# Mutating a Nanobody Against a STAS Domain Protein

The target is a STAS domain-containing protein from Desulfobotulus.

Target sequence: MVTGIHMTPIEKGRFLLEPDTALDPSDPDRLITEILGELQKKNTRVIFYDLSRTPVIDTIYYEWLCLLAKSCSAAAITMTVIRMPPTAACSLASHMKSSPPFACALDTQSPPLNV

Starting nanobody, numbered sequentially along the chain: DVQLVESGGGLVQAGGSLRVSCAASGRTSSIILMGWFRQAPGKEREFVAAIDWGSGSTYYADSVKGRFTISRDSAKNTVYLQMNSLKPEDTAVYYCAAVPKDAPYGNTVEGYFSYWGQGTQVTVSS

Predicted complex (target, then binder):
């Protein structure tokens, strides 16, 4: 188990990641190594990162999401962010100069809405 | 329902300043965010700034950071956008918009805003 993030298989090859307040995104390399280790043990192809309890995405958190998405992509794992609060959407827009390396969707059952 | 009325648009010289206002009326108790978007001719509408009604936290598009300031007067249900150091590329129709607490999830910041004003023209001459 990775500290600060609950990882739940939802069907073959798909995982739900639910961060909590213990997640410390300021040391991303160790976290990513641990997460990818768990995902690869389960032959994961897709992760859904749930933002429902993340009301603000500051610069450190945005860099964390981007690094996680890029690291997953390098391991042939697609990252989709789901259930983003409106305050998080506004704070995310404050950091974006280009399209983020992750897709967004309403939930685990909806197709990505990045087009 | 919620009605949003913008005011304060106009013509201003480059380097100048302008303040636009947006008064909200109706069922305003459900509003959790208010903000501003703008649309220049031939371009898509873009996010400018927003303010969290409860916390007062502010959010700005990168293109306006340091020049624009959003603020609120909660007693009047009004938001303000103070625009300083204006450039010709700031020329646009500025729309006030609001997010209700029951807004559906979306994948764009604009998609959360359910209520919109009619817009106010801001023109920056060189």
């Amino acid at each position: 188990m990775v500290t600060g993030i609950h990882m739940t298989p939802i069907e073959k090859g798909r995982f739900l990641l639910e961060p909590d307040t213990a997640l410390d995104p300021s040391d991303p390399d160790r976290l990513i190594t641990e997460i990818l280790g768990e995902l690869q043990k389960k032959n994961t192809r897709v992760i859904f990162y749930d933002l429902s309890r993340t009301p603000v995405i500051d610069t450190i958190y945005y860099e964390w999401l981007c690094l996680l998405a890029k690291s997953c992509s390098a391991a042939a794992i697609t990252m989709t962010v789901i259930r983003m609060p409106p305050t998080a959407a506004c704070s995310l827009a404050s950091h974006m100069k280009s399209s983020p390396p992750f897709a967004c969707a309403l939930d685990t059952q909806s197709p990505p809405l990045n087009v | 329902d919620v009605q949003l009325v913008e005011s304060g648009g106009g013509l201003v010289q480059a380097g100048g300043s302008l303040r636009v206002s947006c008064a909200a009326s109706g069922r305003t108790s459900s509003i959790i965010l208010m903000g501003w978007f703008r649309q220049a001719p031939g371009k898509e509408r873009e996010f400018v700034a927003a303010i969290d009604w409860g916390s007062g936290s502010t959010y700005y598009a990168d293109s306006v950071k340091g020049r624009f300031t959003i603020s609120r007067d909660s007693a009047k249900n009004t938001v303000y956008l103070q625009m300083n150091s204006l450039k010709p590329e700031d020329t646009a129709v500025y729309y006030c918009a609001a997010v209700p607490k029951d807004a559906p999830y979306g994948n764009t910041v604009e998609g959360y805003f359910s209520y919109w004003g009619q817009g106010t023209q801001v023109t920056v001459s060189s």

All structures and binding outcomes here come from computation, not measurement.

## Round 1

How do Leu33Ile and Ala103Thr affect this binder compared with the starting design?

Result: The variant is predicted to outperform it by far and becomes the working design. In CDR1, Leu33 touches only target Thr87, whereas Ile33 also reaches Pro86 and Cys90 on the same helix. Position 103 in CDR3 makes no lasting contact either way. Elsewhere, binder Asp62 gains target Lys97, and binder Tyr105 gains target Pro85. Isoleucine's branching may fit the helix better, but this round does not separate the two mutations.

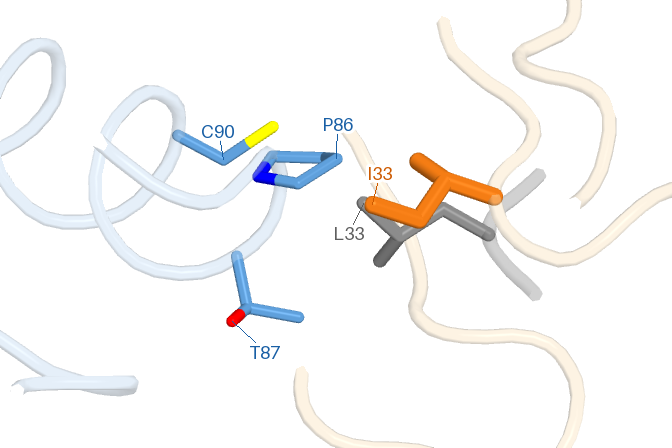
Leu33Ile beside target Pro86, Thr87 and Cys90, with the old side chain gray, the new one orange and target residues blue. Here and below, any dashes link polar atoms that lie close in one sampled model; a bond that most other predictions lack is treated as absent in the text.

## Round 2

Is the variant with Tyr105Glu, Gly106Ala, Tyr112His and Phe113Leu predicted to bind more strongly?

Result: No, it is predicted to bind far more weakly, and it cannot be placed reliably on the target. In the working design, Tyr105 lies against target Arg83, Met84 and Pro85, Tyr112 hydrogen-bonds to the backbone of target Met84, and Phe113 meets target Cys90. Replacing these CDR3 rings together probably removes much of the packing surface.

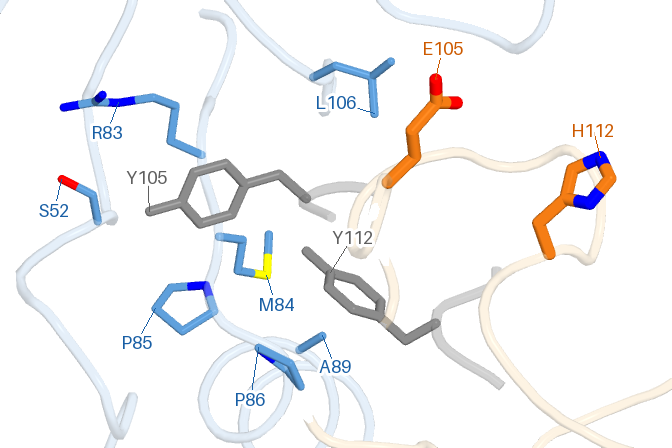
Tyr105Glu and Tyr112His overlaid on the earlier pose, near target Arg83 to Pro86.

## Round 3

Do Tyr59Asp, Tyr105Lys, Asn107Ala and Phe113Trp push predicted affinity up or down?

Result: Down, sharply, with no dependable model of the complex. Binder Tyr59, in CDR2, normally covers target Cys90 and Ser91, while binder Asn107 meets target Cys104 and Ala105. Charges may be poor substitutes for the two tyrosine rings, and tryptophan may crowd the helix, but no single mutation can be blamed.

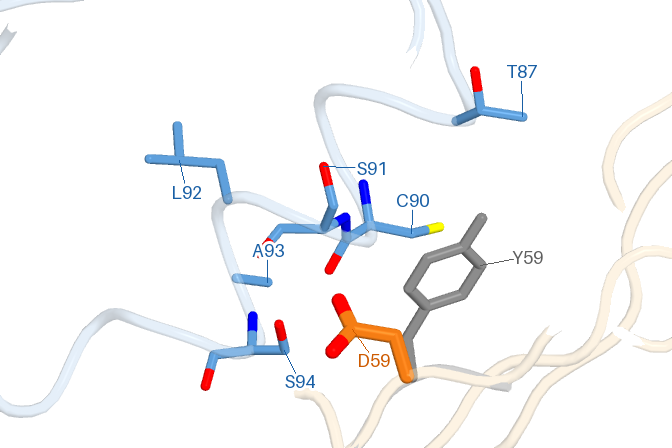
Tyr59Asp overlaid on the earlier pose, near target Cys90, Ser91 and Ser94.

## Round 4

Are Ile33Pro and Tyr105Leu harmful or helpful to the modelled complex?

Result: Very harmful, and the variant's position is uncertain. Proline could distort the binder backbone where Ile33 meets the target helix, and leucine lacks the flat ring that Tyr105 lays on the target's Arg83 to Pro85 loop. Either could account for the loss.

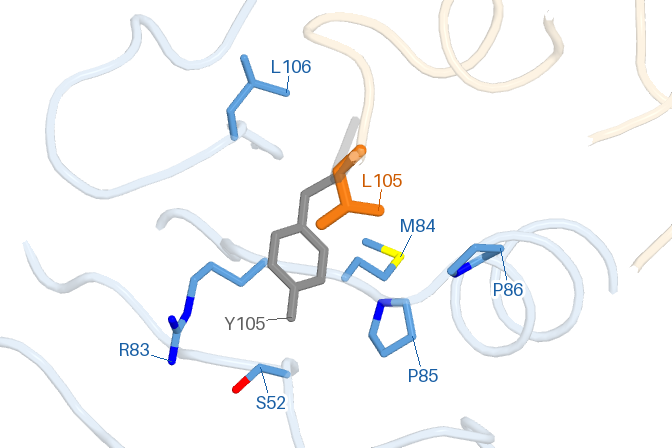
Tyr105Leu overlaid on the earlier pose, near target Arg83, Met84 and Pro85.

## Round 5

Is the variant with Val109Tyr and Tyr112Met expected to be a stronger binder than the working design?

Result: No, it is predicted to be much weaker. Binder Tyr109 keeps valine's contacts with target Ala89 and Ala93 but trades Cys90 for Met96. Binder Met112 still lies against the helix but loses tyrosine's hydrogen bond to target Met84. Binder Gly106 gains a backbone hydrogen bond to that residue, while contacts with target Ser94 and Cys104 disappear. The new contacts apparently do not repay the lost ones.

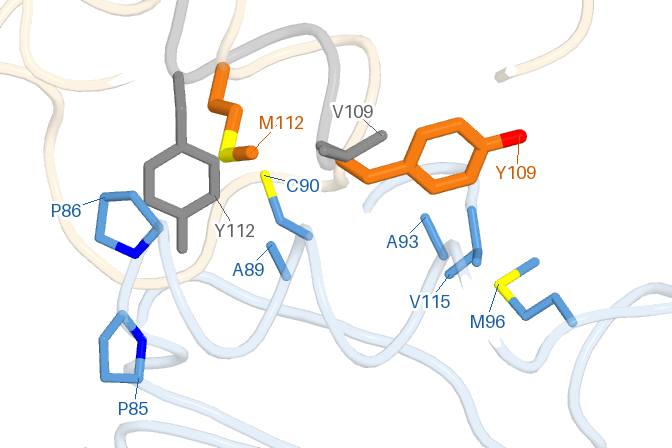
Tyr112Met and Val109Tyr near target Pro86, Ala89, Cys90, Ala93 and Met96.

## Round 6

What is the verdict on Ala50Leu, Tyr59Phe, Tyr105Leu and Phe113Ser: tighter, looser or the same binding?

Result: Much looser, by prediction, with no trustworthy bound structure. Binder Ala50 only grazes target Cys90, which binder Tyr59 and Phe113 also contact. Leucine at 50 might crowd this cluster and serine at 113 might leave a gap, while Tyr105Leu removes another ring from the interface.

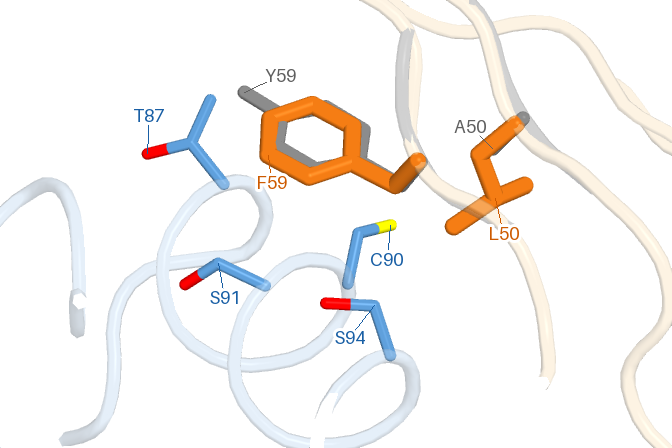
Tyr59Phe and Ala50Leu overlaid on the earlier pose, near target Thr87, Cys90 and Ser91.

## Round 7

How does Ile33Val affect this binder compared with the working design?

Result: It is predicted to underperform by a wide margin. Ile33 rests on target Pro86, Thr87 and Cys90, whereas Val33 merely brushes Thr87. Both side chains are nonpolar and branch at the beta carbon, so isoleucine's extra carbon seems to supply the reach needed to meet the helix.

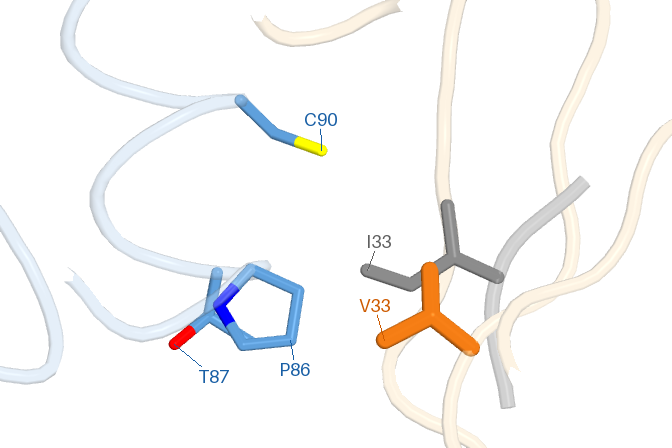
Ile33Val beside target Pro86, Thr87 and Cys90.

## Round 8

Is the variant with Ile32Tyr, Ile33Leu, Thr103Ala and Thr108Ser predicted to bind more strongly?

Result: No, its computed binding is far weaker. Tyr32 adds contacts with target Pro86 and Thr87, but Leu33 loses target Cys90, which binder Phe47 now touches. Binder positions 103 and 108 make no stable contact before or after. Both Round 1 mutations are reversed, and the gains at target Lys97 and Pro85 vanish too, which plausibly outweighs the new ring.

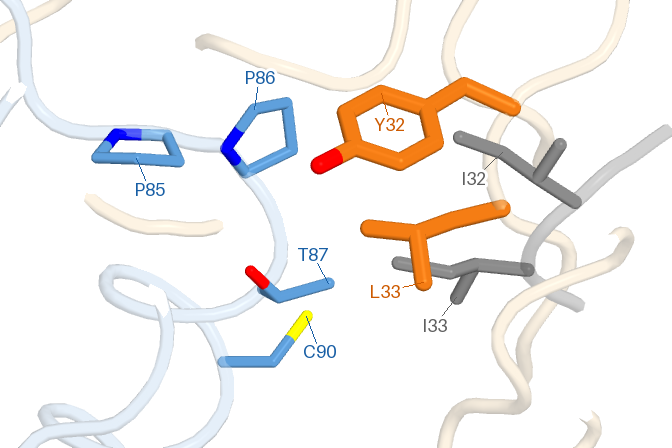
Ile33Leu and Ile32Tyr beside target Pro85, Pro86, Thr87 and Cys90.

## Round 9

Does Gly106Ser push predicted affinity up or down?

Result: Neither direction, it seems, so the working design keeps glycine. Gly106 skims target Ala105 and Leu106, and Ser106 skims only the latter. Binder Thr103 gains target Pro86, while binder Tyr105 and Tyr112 lose target Pro85. A small polar side chain appears tolerable at this lightly engaged CDR3 position.

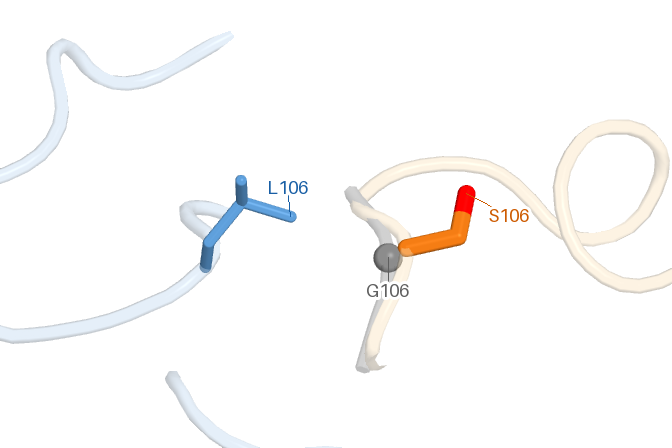
Gly106Ser beside target Leu106.

## Round 10

Are Tyr105Trp and Tyr112Leu harmful or helpful to the modelled complex?

Result: Strongly harmful, and no convincing binding arrangement emerges. Leucine's side chain cannot replace Tyr112's hydrogen bond to target Met84, and tryptophan may fit the loop around target Arg83 less well than Tyr105 does. Hydrophobic character alone seems insufficient for this pair of positions.

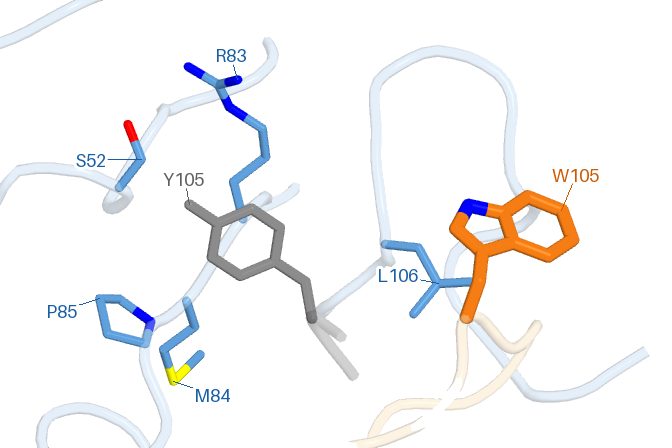
Tyr105Trp overlaid on the earlier pose, near target Arg83, Met84 and Pro85.

## Round 11

Is the variant with Val109Tyr and Phe113Gly expected to be a stronger binder than the working design?

Result: No, it is expected to be far weaker, and its contacts cannot be assigned. Binder Val109 and Phe113 both press on target Cys90, with valine also meeting target Ala89 and Ala93. Enlarging one side chain while deleting the other probably spoils their joint fit to the helix.

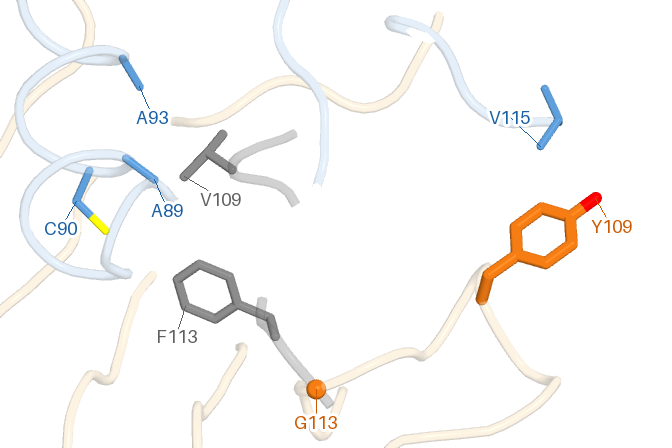
Val109Tyr and Phe113Gly overlaid on the earlier pose, near target Ala89, Cys90 and Ala93.

## Round 12

What is the verdict on Asn107Tyr: tighter, looser or the same binding?

Result: Tighter, by prediction, and Tyr107 joins the working design. This CDR3 tyrosine keeps asparagine's contacts with target Cys104 and Ala105 on a strand, extends to target Leu106 and Leu113, and hydrogen-bonds to the backbone of target Pro111. A long ring with a polar tip seems well suited to this largely nonpolar patch, even though binder Tyr105 and Tyr112 give up target Pro85.

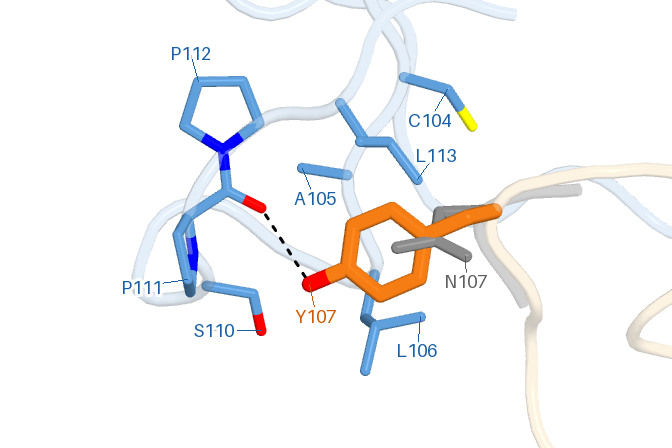
Asn107Tyr beside target Cys104, Ala105, Leu106, Pro111 and Leu113.

## Round 13

How does Tyr59Phe affect this binder compared with the working design?

Result: It is predicted to roughly match the working design, which keeps Tyr59. Both rings cover target Cys90 and Ser91, suggesting that the ring does the packing and the hydroxyl adds little.

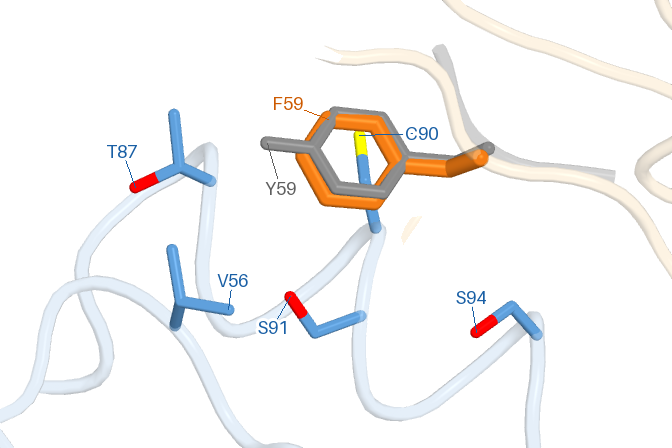
Tyr59Phe beside target Thr87, Cys90, Ser91 and Ser94.

## Round 14

Is the variant with Tyr59Asp, Val99Thr, Tyr107Asp and Tyr112Arg predicted to bind more strongly?

Result: No, predicted binding is far weaker, and the variant has no reliable placement. Three interface tyrosines become charged, and binder Val99, which contacts target Pro86 in the working design, becomes polar. Burying charges against mostly uncharged surfaces is probably costly, though the individual effects are unresolved.

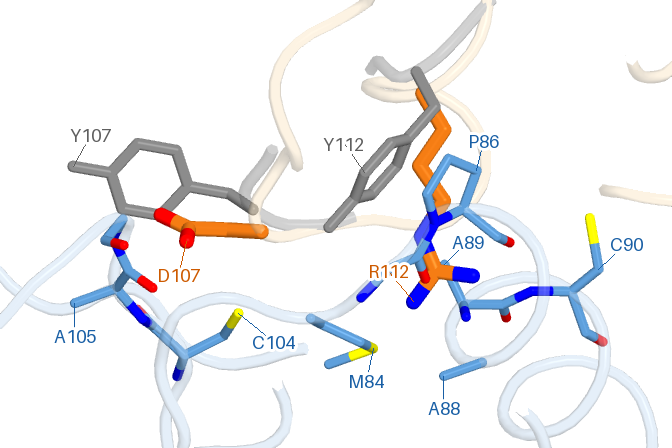
Tyr107Asp and Tyr112Arg overlaid on the earlier pose, near target Met84, Pro86, Ala89 and Cys104.

## Round 15

Do Tyr59His and Tyr107Asp push predicted affinity up or down?

Result: Down, steeply, leaving the bound geometry in doubt. Aspartate is charged and probably too short to span target Cys104, Pro111 and Leu113 as Tyr107 does. Histidine offers target Cys90 and Ser91 a smaller, more polar ring, which may add to the loss.

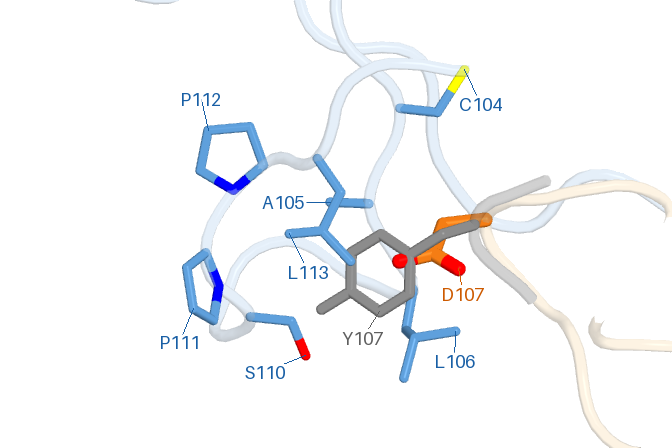
Tyr107Asp with target Cys104, Ala105, Leu106, Pro111 and Leu113.

## Round 16

Is Val109Ala harmful or helpful to the modelled complex?

Result: Very harmful. Val109 spans target Ala89, Cys90 and Ala93, whereas Ala109 reaches only Ala89. With the surrounding binder residues unchanged, removing two methyl groups appears to leave this face of the helix poorly covered.

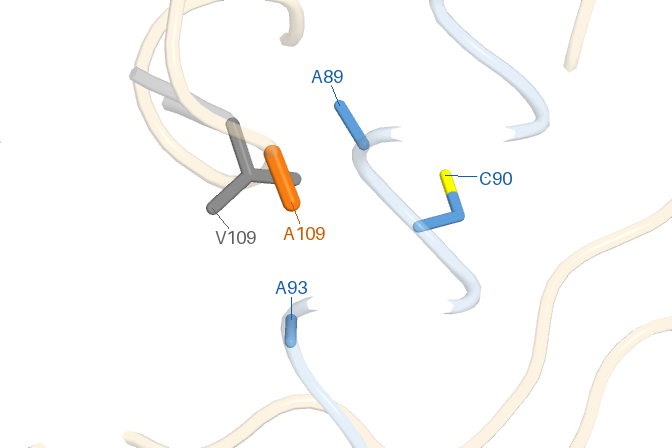
Val109Ala beside target Ala89, Cys90 and Ala93.

## Round 17

Is the variant with Tyr59Phe, Gly106Gln, Thr108Ser and Val109Ala expected to be a stronger binder than the working design?

Result: Yes, it is predicted to be stronger, and all four mutations are carried forward. Phe59 keeps target Cys90 and Ser91, and Ala109 now reaches target Cys90 as well as Ala89. Gln106 lightly touches target Met84 and Leu106, and Ser108 grazes target Met84 and Ala89. Binder Tyr112 regains target Pro85, while binder Val99 eases off target Pro86.

Alone, Tyr59Phe is neutral and Val109Ala very harmful, so context matters. The mutations at 106 and 108 may let CDR3 settle differently around alanine, but these modest contact changes do not fully explain the gain.

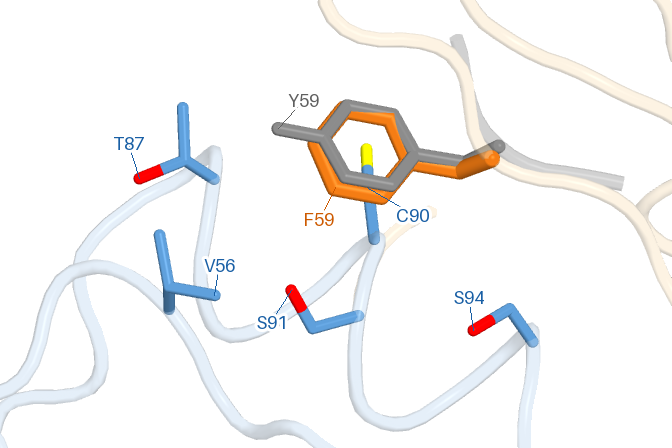
Tyr59Phe with target Val56, Thr87, Cys90, Ser91 and Ser94.

## Round 18

What is the verdict on Phe59Gln, Val99Thr, Tyr105Gln and Tyr107Phe: tighter, looser or the same binding?

Result: Far looser, by prediction, with no credible structure of the complex. Flexible, polar glutamines replace the rings that cover target Cys90 and Ser91 and target Arg83 and Met84. Phe107 also lacks the hydroxyl that presumably bonds to target Pro111. Any of these losses could contribute.

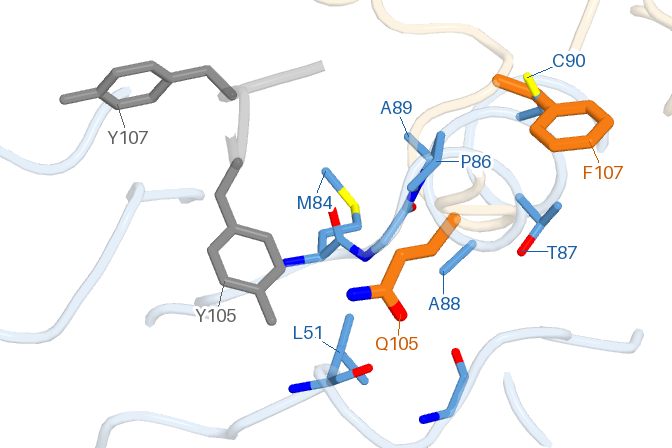
Tyr107Phe and Tyr105Gln overlaid on the earlier pose, with target Leu51, Thr54 and Met84 to Cys90.

## The final design

The best design overall comes from Round 17 and is predicted to bind far better than the start. It carries Leu33Ile, Tyr59Phe, Ala103Thr, Gly106Gln, Asn107Tyr, Thr108Ser and Val109Ala.

Final sequence: DVQLVESGGGLVQAGGSLRVSCAASGRTSSIIIMGWFRQAPGKEREFVAAIDWGSGSTFYADSVKGRFTISRDSAKNTVYLQMNSLKPEDTAVYYCAAVPKDTPYQYSAEGYFSYWGQGTQVTVSS

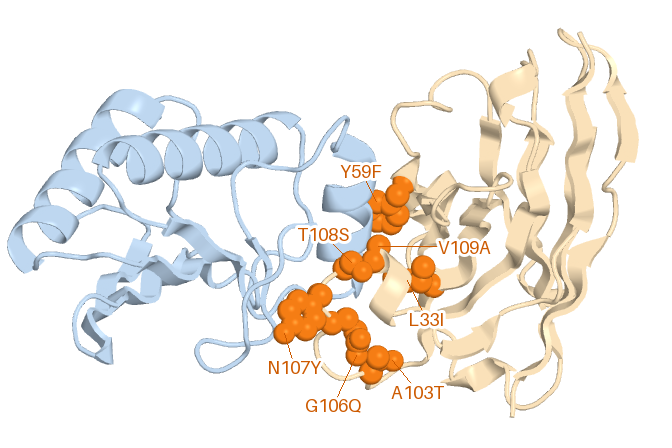
The final complex, with the target pale blue, the binder pale orange and side chains that differ from the start as orange spheres.

## What this target wants from a binder

Along the target helix that begins at Pro86, the predictions favor close nonpolar packing centered on Cys90. The binder supplies this with isoleucine at 33, tyrosine or phenylalanine at 59, and phenylalanine at 113. Position 109 suits a compact side chain: valine, or alanine when accompanied by the other Round 17 mutations. Binder framework residues Phe47, Asp62 and Lys65 also make contact, though they are never varied.

On the neighboring loops and strand, the predictions favor binder tyrosines. Tyr105 covers target Arg83 and Met84, while Tyr107 and Tyr112 combine packing with hydrogen bonds to the target backbone at Pro111 and Met84, respectively.

The predictions disfavor shortening binder Ile33, shrinking Val109 on its own, and exchanging interface rings for charged, small or flexible side chains. That last warning, like the case for Tyr105, Tyr112 and Phe113, rests on combined mutations, so it applies more firmly to the aromatic group as a whole than to any one member.